Student: How does a small protein grip a surface where small nonpolar side chains lie among charged ones? The target is the N-terminal domain of a Coriobacteriales glutathione S-transferase: MANFDDLKLYVLPGCPFCAKVDAFLDEHDIQIEHLDVTQGTNGDDLVRIGGKRQCPCLLIDGKPMYESGDIIDYLAGRIGADAPKHEGGGACHFVPGGGHVCD

The starting design is a 93-residue minibinder: SNEYDERLAAVTFMRSYRFLIKNGLKKEAEIVLKLFIKIFGKKAKKEFLRRVKKLRRKPSAQQLINYFEHSVKKMPKNAKIFKKAIKILKKLA

Modelled complex:
């Protein structure tokens, strides 16, 4: 099982775009630390680091990358796999105090 | 169609299948497998069953419903099939 200590993934439970990234990770047996934005200070930390209340967001050595399509393209390139065909990525947008809207 | 949409739909069927088995709903799980086959073909059945054994993530019934609702939007040619899967999962949500 491959290990990527430099990568962390901010996720929102129920977000289909987060689930698309997770499907790619599971298919390639990639384990990345997951940070649930509804827990602790994770949501506020994400806004401070990346500037958007939006998931998924991949941190690459602390640098934010938003949008599921871009994240999967990065991961595919990193492991030498072909990226799945796509017409673009997407995200879910969450608010302080709960609630969210997905693309 | 988008390959990410197809991959999510496929794994959502696999997770739904295992979720239904875990909850004692074997007949419903077999219906979910038949729905998967209608979209992805009979040749995909062997890989489906292999991947079900390796699943690590355990989404709730409501999360699985959310994923299929997204699939209705992204793969409208198969919307009726996704809606049948949603109806089954709503028994447990």
């Amino acid at each position: 099982m491959a290990n990527f200590d430099d990568l962390k993934l901010y996720v929102l439970p129920g977000c289909p775009f987060c689930a698309k990234v997770d499907a790619f990770l599971d298919e390639h047996d990639i384990q990345i630390e997951h940070l649930d934005v509804t827990q602790g200070t994770n949501g506020d930390d994400l806004v401070r680091i990346g500037g958007k209340r939006q998931c998924p967001c991949l941190l690459i050595d602390g640098k934010p990358m938003y949008e599921s399509g871009d994240i999967i393209d990065y991961l595919a390139g990193r492991i030498g796999a072909d990226a799945p065909k796509h017409e673009g990525g997407g995200a879910c947008h969450f608010v302080p105090g709960g609630g969210h809207v997905c693309d | 169609s988008n390959e990410y949409d197809e991959r999510l739909a496929a794994v959502t069927f696999m997770r739904s299948y295992r979720f239904l088995i875990k909850n004692g709903l074997k007949k419903e799980a077999e219906i979910v497998l038949k729905l998967f086959i209608k979209i992805f073909g009979k040749k995909a059945k062997k890989e489906f069953l292999r991947r079900v054994k390796k699943l690590r993530r355990k989404p709730s019934a409501q999360q699985l419903i959310n994923y299929f609702e997204h699939s209705v939007k992204k793969m409208p040619k198969n919307a009726k099939i996704f809606k049948k899967a949603i109806k089954i999962l709503k028994k447990l949500a």

Tutor: It has to cover the nonpolar parts while leaving the charges with partners or water. All structures and binding outcomes here are computed, not measured. Each step makes substitutions in the parent, the best binder so far.

Student: With Arg7→Glu, Leu8→Asn and Tyr67→Asp, is binding tightened or loosened?

Tutor: Greatly loosened, the prediction says, with no reliable pose. In the parent, Arg7 pairs with target Glu27, while Leu8 and Tyr67 cover target Pro16 and Ala19. Like charges and polar groups on that nonpolar patch probably both hurt.

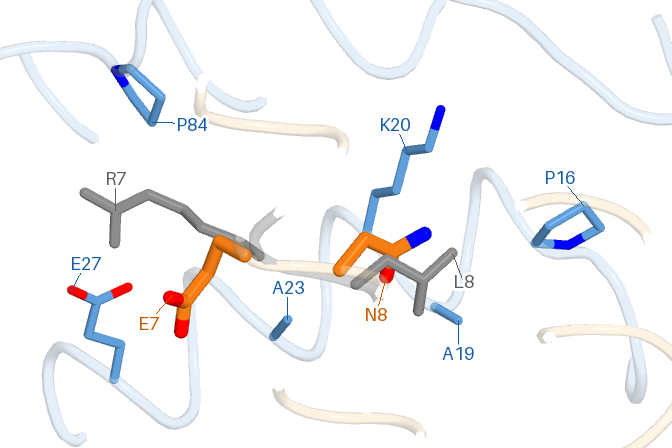
Arg7→Glu and Leu8→Asn overlaid on the parent's pose near target Pro16, Ala19 and Glu27, with old side chains gray, new ones orange and target residues blue. Dashes in these pictures mark polar contacts in a single prediction; the text follows the consensus of the predictions, so the two can differ.

Student: Might the Tyr4→Leu, Asp5→Thr, Arg56→Tyr variant bind more poorly?

Tutor: No; it should bind far better, and becomes the parent. On helix 1, Leu4 gives up a hydrogen bond to target Asp73 but still packs against target Ile72, Pro84 and His86. Thr5 hydrogen-bonds to target Lys20, replacing a salt bridge. Loop residue 56 moves from target Met1 to Asp26. The three share the credit.

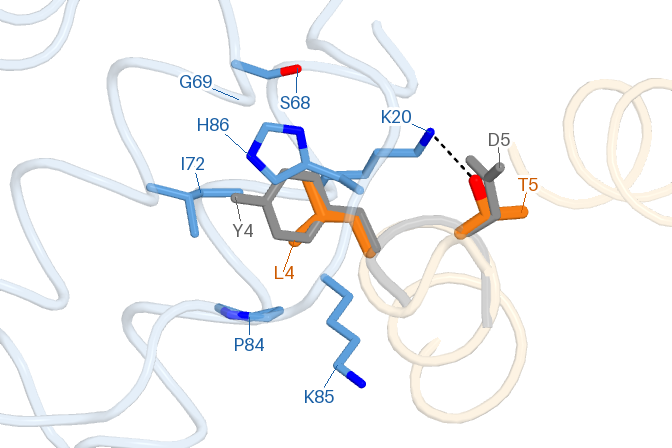
Tyr4→Leu and Asp5→Thr near target Lys20, Ile72, Pro84 and His86.

Student: Up, down or flat after Arg15→Trp and Leu89→Phe?

Tutor: Up, in the prediction, so both carry forward. Arg15 formed a salt bridge with target Asp26; tryptophan hydrogen-bonds there and also covers target Asp22 and Ala23. That added burial may outweigh the lost ion pairs, including those of binder Arg57. Position 89 makes no lasting target contact.

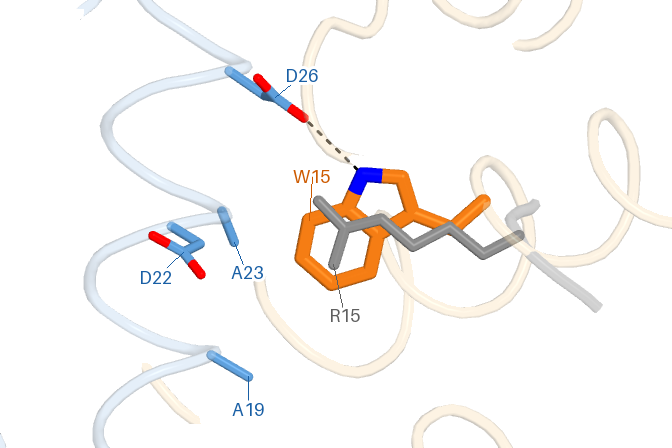
Arg15→Trp beside target Asp22, Ala23 and Asp26.

Student: Would you expect Leu4→Phe, Val11→Ile and Tyr56→Val to destabilise the complex?

Tutor: Yes, likely severely. Phe4 and Ile11 touch more of the target, but Val56 loses the backbone hydrogen bond to target Asp26, and binder Leu55 and Arg57 lose contacts there too. Weaker loop anchoring may be the cost.

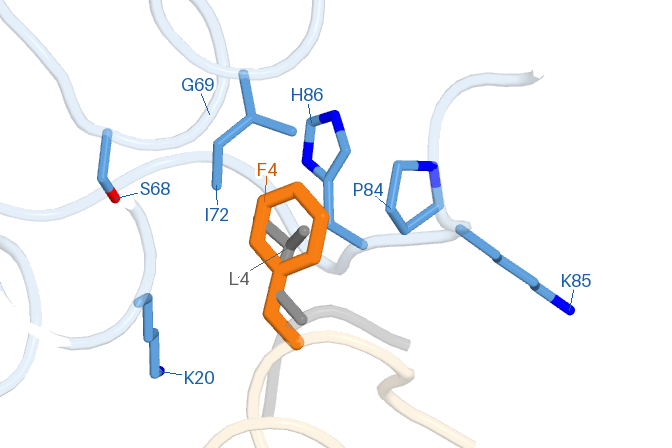
Leu4→Phe among target Lys20, Gly69, Ile72, Pro84 and His86.

Student: Do Leu55→Ile and Tyr56→Asp tighten or loosen binding?

Tutor: Loosen it, by the look of the model. The old residues rested on target Asp26 and Gln31; the new ones only graze that surface. Asp56 also brings a negative charge toward an acidic partner.

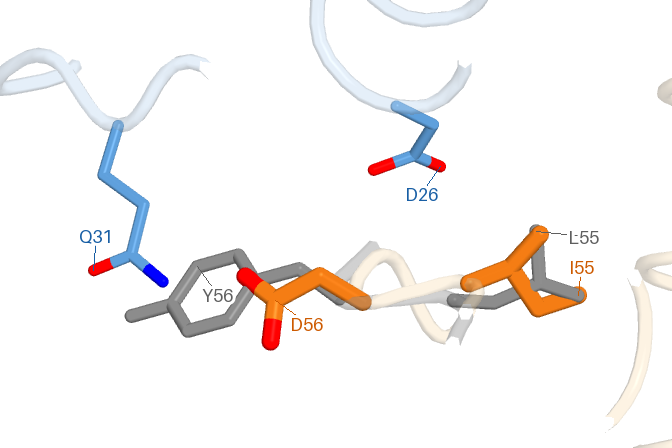
Leu55→Ile and Tyr56→Asp near target Asp26 and Gln31.

Student: Might Leu4→Tyr, Tyr56→Lys and His70→Phe bind more poorly?

Tutor: Yes, poorer binding is expected. Tyr4 regains target Asp73, but binder Glu3 loses its hydrogen bonds to target Lys85. Lys56 leaves target Gln31. Phe70, on helix 4, keeps histidine's packing but cannot hydrogen-bond to target Lys20.

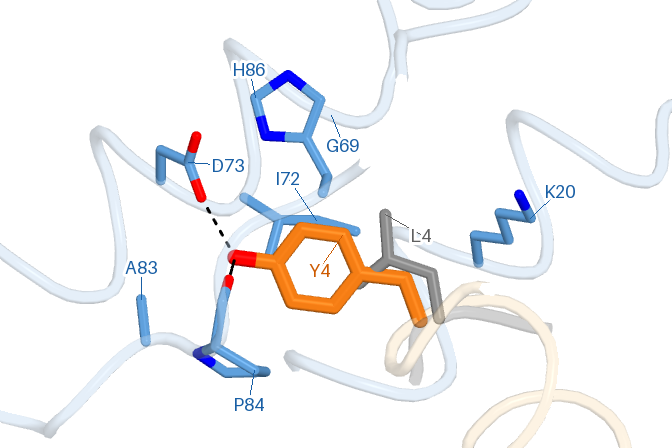
Leu4→Tyr near target Ile72, Asp73 and Pro84.

Student: Up, down or flat with Arg7→His, Arg57→Gln and His70→Val?

Tutor: Far down, and no dependable pose is predicted. Two positive charges facing target Glu27, Asp22 and Asp26 are given up, along with the hydrogen bond to target Lys20. Any of these could matter.

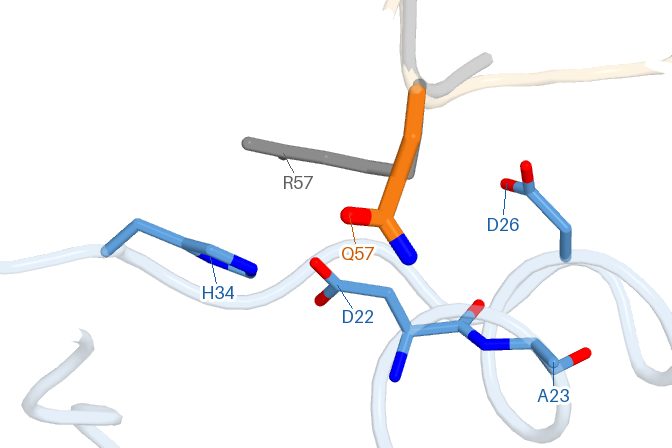
Arg57→Gln overlaid on the parent's pose near target Asp22, Asp26 and His34.

Student: Would Leu8→Val, Tyr67→Gly and His70→Asp destabilise the complex?

Tutor: Yes, probably badly; the model finds no convincing arrangement. All three original side chains cover target Pro16. Shrinking them presumably uncovers that patch, and glycine may also weaken helix 4.

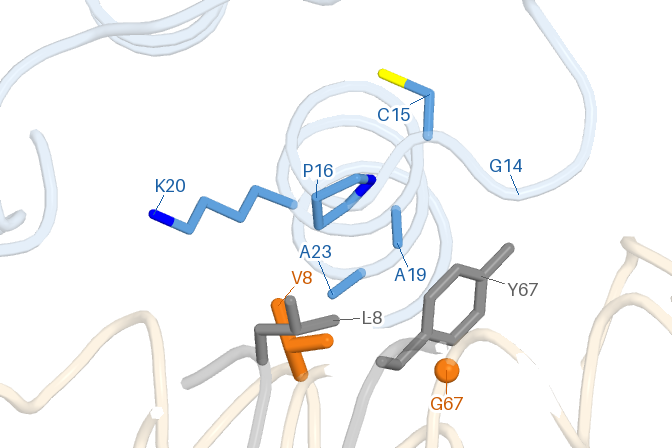
Leu8→Val and Tyr67→Gly near target Gly14, Pro16, Ala19 and Lys20.

Student: Is binding tighter or looser with Glu3→Trp and Tyr67→Met?

Tutor: Much looser, as predicted, with the pose uncertain. Glu3 hydrogen-bonded to the backbone of target Lys85, and Tyr67 lay across target Gly14, Pro16 and Ala19. Flexible methionine may be a poor substitute for a flat ring.

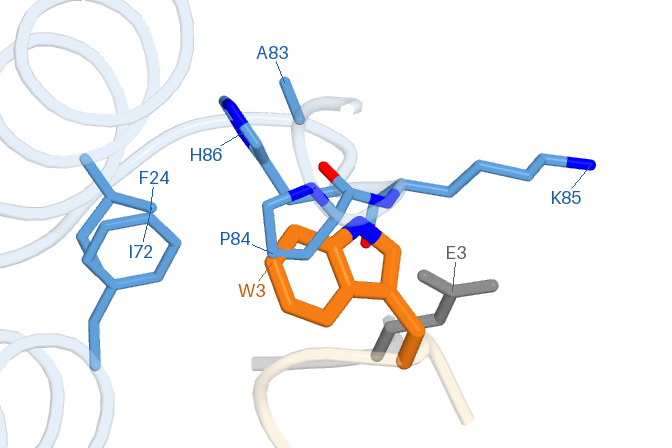
Glu3→Trp overlaid on the parent's pose near target Pro84 and Lys85.

Student: Might the Leu8→Phe, Trp15→Asp, Gln63→Leu variant bind more poorly?

Tutor: Yes, far poorer binding is expected, without a trustworthy pose. Phe8 could crowd target Ala19 and Lys20, and Asp15 would face target Asp22 and Asp26. Gln63 had only brushed the target.

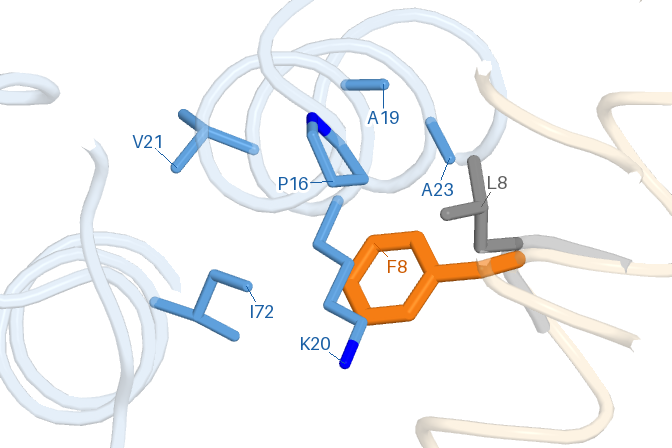
Leu8→Phe overlaid on the parent's pose near target Pro16, Ala19 and Lys20.

Student: Up, down or flat after Glu3→Tyr and Tyr67→Val?

Tutor: Sharply down, computationally. Tyr3 keeps target Pro84 but loses both hydrogen bonds to Lys85. Val67 scarcely reaches target Ala19, and binder Leu8 slips off target Pro16. Two separate anchors seem weakened.

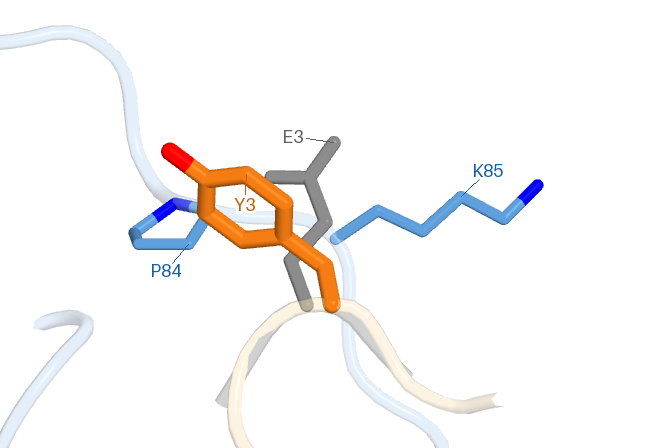
Glu3→Tyr beside target Pro84 and Lys85.

Student: Would you expect Leu4→His and Gln63→Arg to destabilise the complex?

Tutor: Yes, it is likely much less stable, and no pose is assured. Histidine may be too polar for leucine's place against target Ile72 and Pro84, though Arg63, near target Pro13 and Gly14, could contribute.

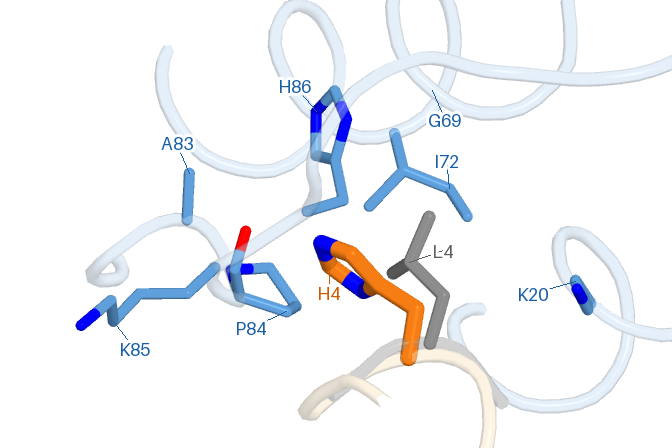
Leu4→His overlaid on the parent's pose near target Ile72, Pro84 and His86.

Student: And Leu4→His with Arg57→His: tightened or loosened?

Tutor: Greatly loosened in the model. His4 retains only target Ile72, and binder Asn2 and Glu3 lose contacts with target His86 and Lys85. His57 leaves target His34 but adds a hydrogen bond to Asp26, so suspicion falls more on position 4.

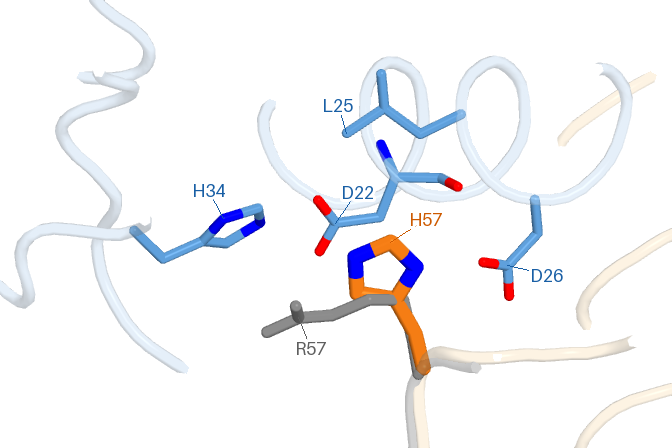
Arg57→His near target Asp22, Leu25, Asp26 and His34.

Student: Might Leu4→Tyr with Thr5→Asp bind more poorly?

Tutor: Yes, it should bind worse. The original links to target Asp73 and Lys20 return, but Glu3 loses its backbone pairing with target Lys85, and His70 stops packing on Lys20. This reversal suggests that Leu4 and Thr5, as a pair, contributed to the earlier gain.

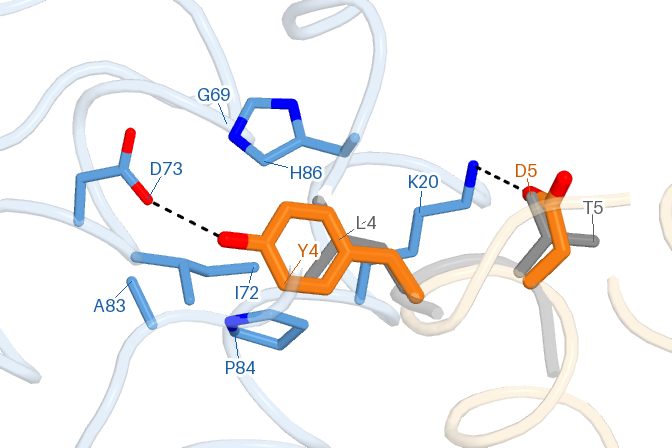
Leu4→Tyr and Thr5→Asp near target Lys20, Ile72 and Asp73.

Student: Up, down or flat with Glu3→Ala and Arg51→His?

Tutor: Down, by the prediction. Ala3 keeps the backbone pairing with target Lys85 but loses the side-chain hydrogen bond. His51, on helix 3, sits more fully against target Glu27 than arginine did, yet is probably uncharged.

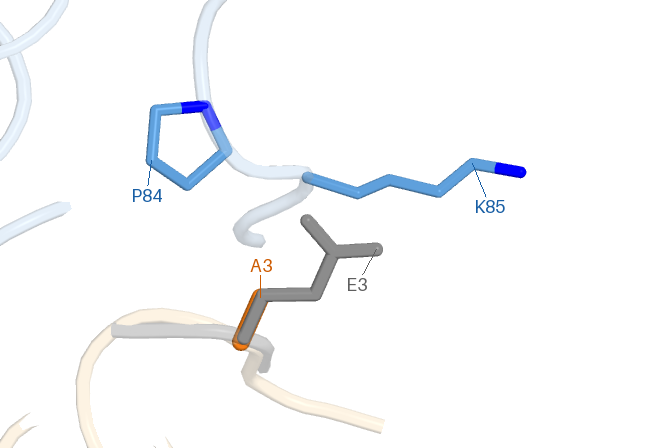
Glu3→Ala beside target Pro84 and Lys85.

Student: Would Asn2→Asp, Leu8→Gly and Asn66→Gln destabilise the complex?

Tutor: Yes, likely by a lot. Asp2 gains a hydrogen bond to the backbone of target Glu87, and Gln66 still touches target Gly14. But Gly8 abandons target Pro16, Ala19 and Lys20, plausibly leaving a hole in the interface.

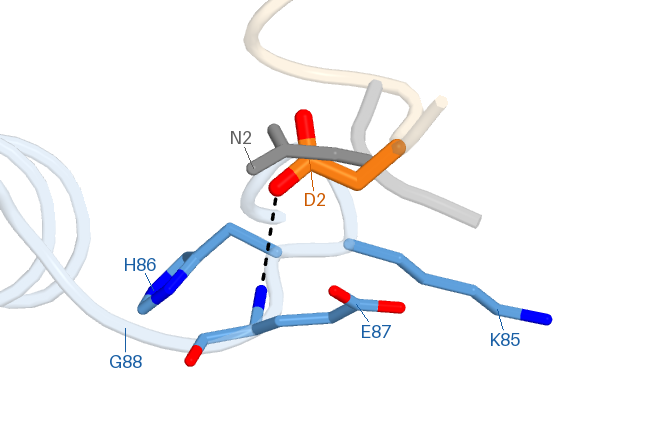
Asn2→Asp near target His86 and Glu87.

Student: Do Trp15→Arg and Lys42→Glu tighten or loosen binding?

Tutor: Loosen it, the prediction suggests. The salt bridge to target Asp26 returns, but tryptophan's cover goes, and binder Val11 and Leu55 lose their packing. Position 42 has no steady target contact, so this supports tryptophan's value without isolating it.

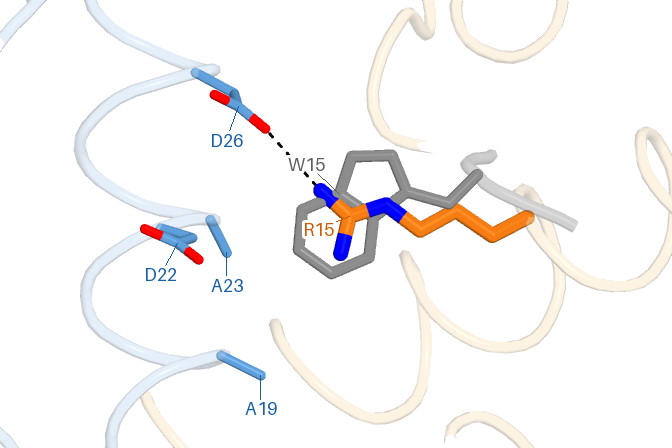
Trp15→Arg near target Asp22, Ala23 and Asp26.

Student: Might the Asn66→Ser, Ser71→Thr variant bind more poorly?

Tutor: No; it should bind better, and becomes the parent. Asn66 simply rested on target Gly14, whereas serine also hydrogen-bonds to its backbone, which glycine leaves accessible. Thr71 makes no lasting target contact, though an indirect effect is possible.

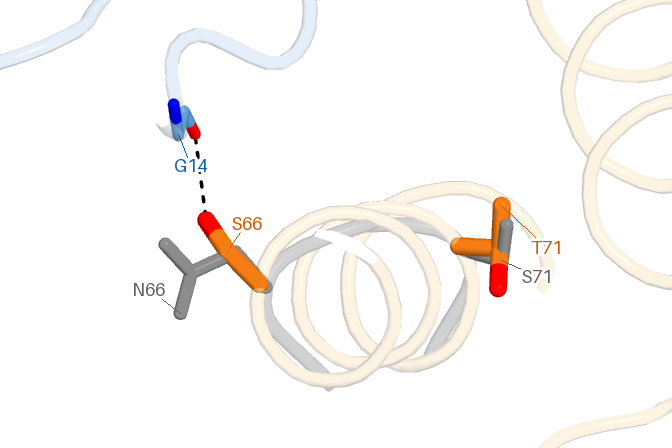
Asn66→Ser and Ser71→Thr, with target Gly14.

Student: Up, down or flat after Leu8→Val and Lys54→Glu?

Tutor: Far down, with no credible pose predicted. Valine may fall short of target Ala19 and Lys20, which leucine reached, and Glu54 could repel nearby target Asp29.

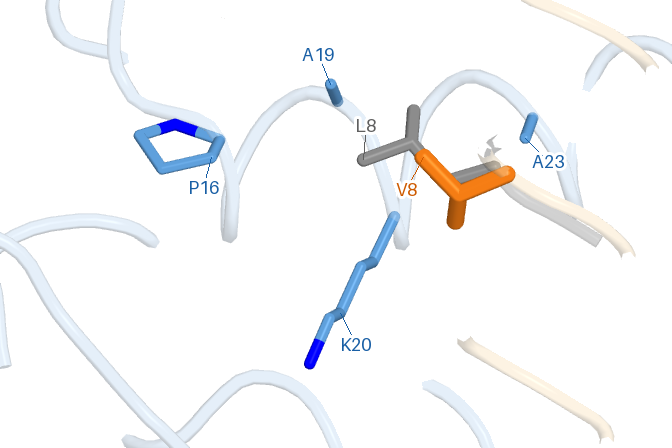
Leu8→Val overlaid on the parent's pose near target Ala19 and Lys20.

Student: Which design comes out best?

Tutor: The one carrying Tyr4→Leu, Asp5→Thr, Arg15→Trp, Arg56→Tyr, Asn66→Ser, Ser71→Thr and Leu89→Phe. It has a confidently modelled interface and is predicted to bind far better than the start: SNELTERLAAVTFMWSYRFLIKNGLKKEAEIVLKLFIKIFGKKAKKEFLRRVKKLYRKPSAQQLISYFEHTVKKMPKNAKIFKKAIKIFKKLA

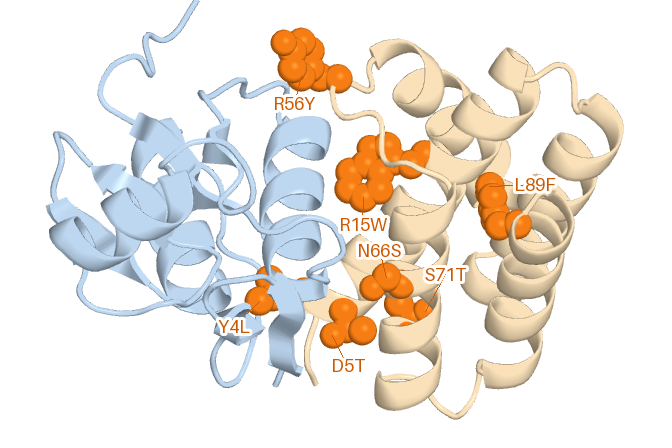
The final complex, with the target pale blue, the binder pale orange and side chains that differ from the start as orange spheres.

Student: So what does this target want from a binder?

Tutor: The predictions favor nonpolar cover with well-placed hydrogen bonds, although substitutions came in groups, so single-position preferences are inferences. On helix 1, they favor Glu3 bonding to the backbone of target Lys85, Leu4 against Ile72 and Pro84, Thr5 at Lys20, Arg7 opposite Glu27, Leu8 on Ala19, and Trp15 over Asp22 and Ala23. The binder's Leu55, Tyr56 and Arg57 should gather around target Asp26. On helix 4, they favor a small hydroxyl at 66 for target Gly14, with rings at 67 and 70 over Pro16, the latter able to hydrogen-bond to Lys20.

They disfavor shrinking or enlarging Leu8, replacing Tyr67, putting rings at 3 or 4, and pointing acids at the target's acidic face. A salt bridge gained at the expense of packing is not predicted to be a good trade.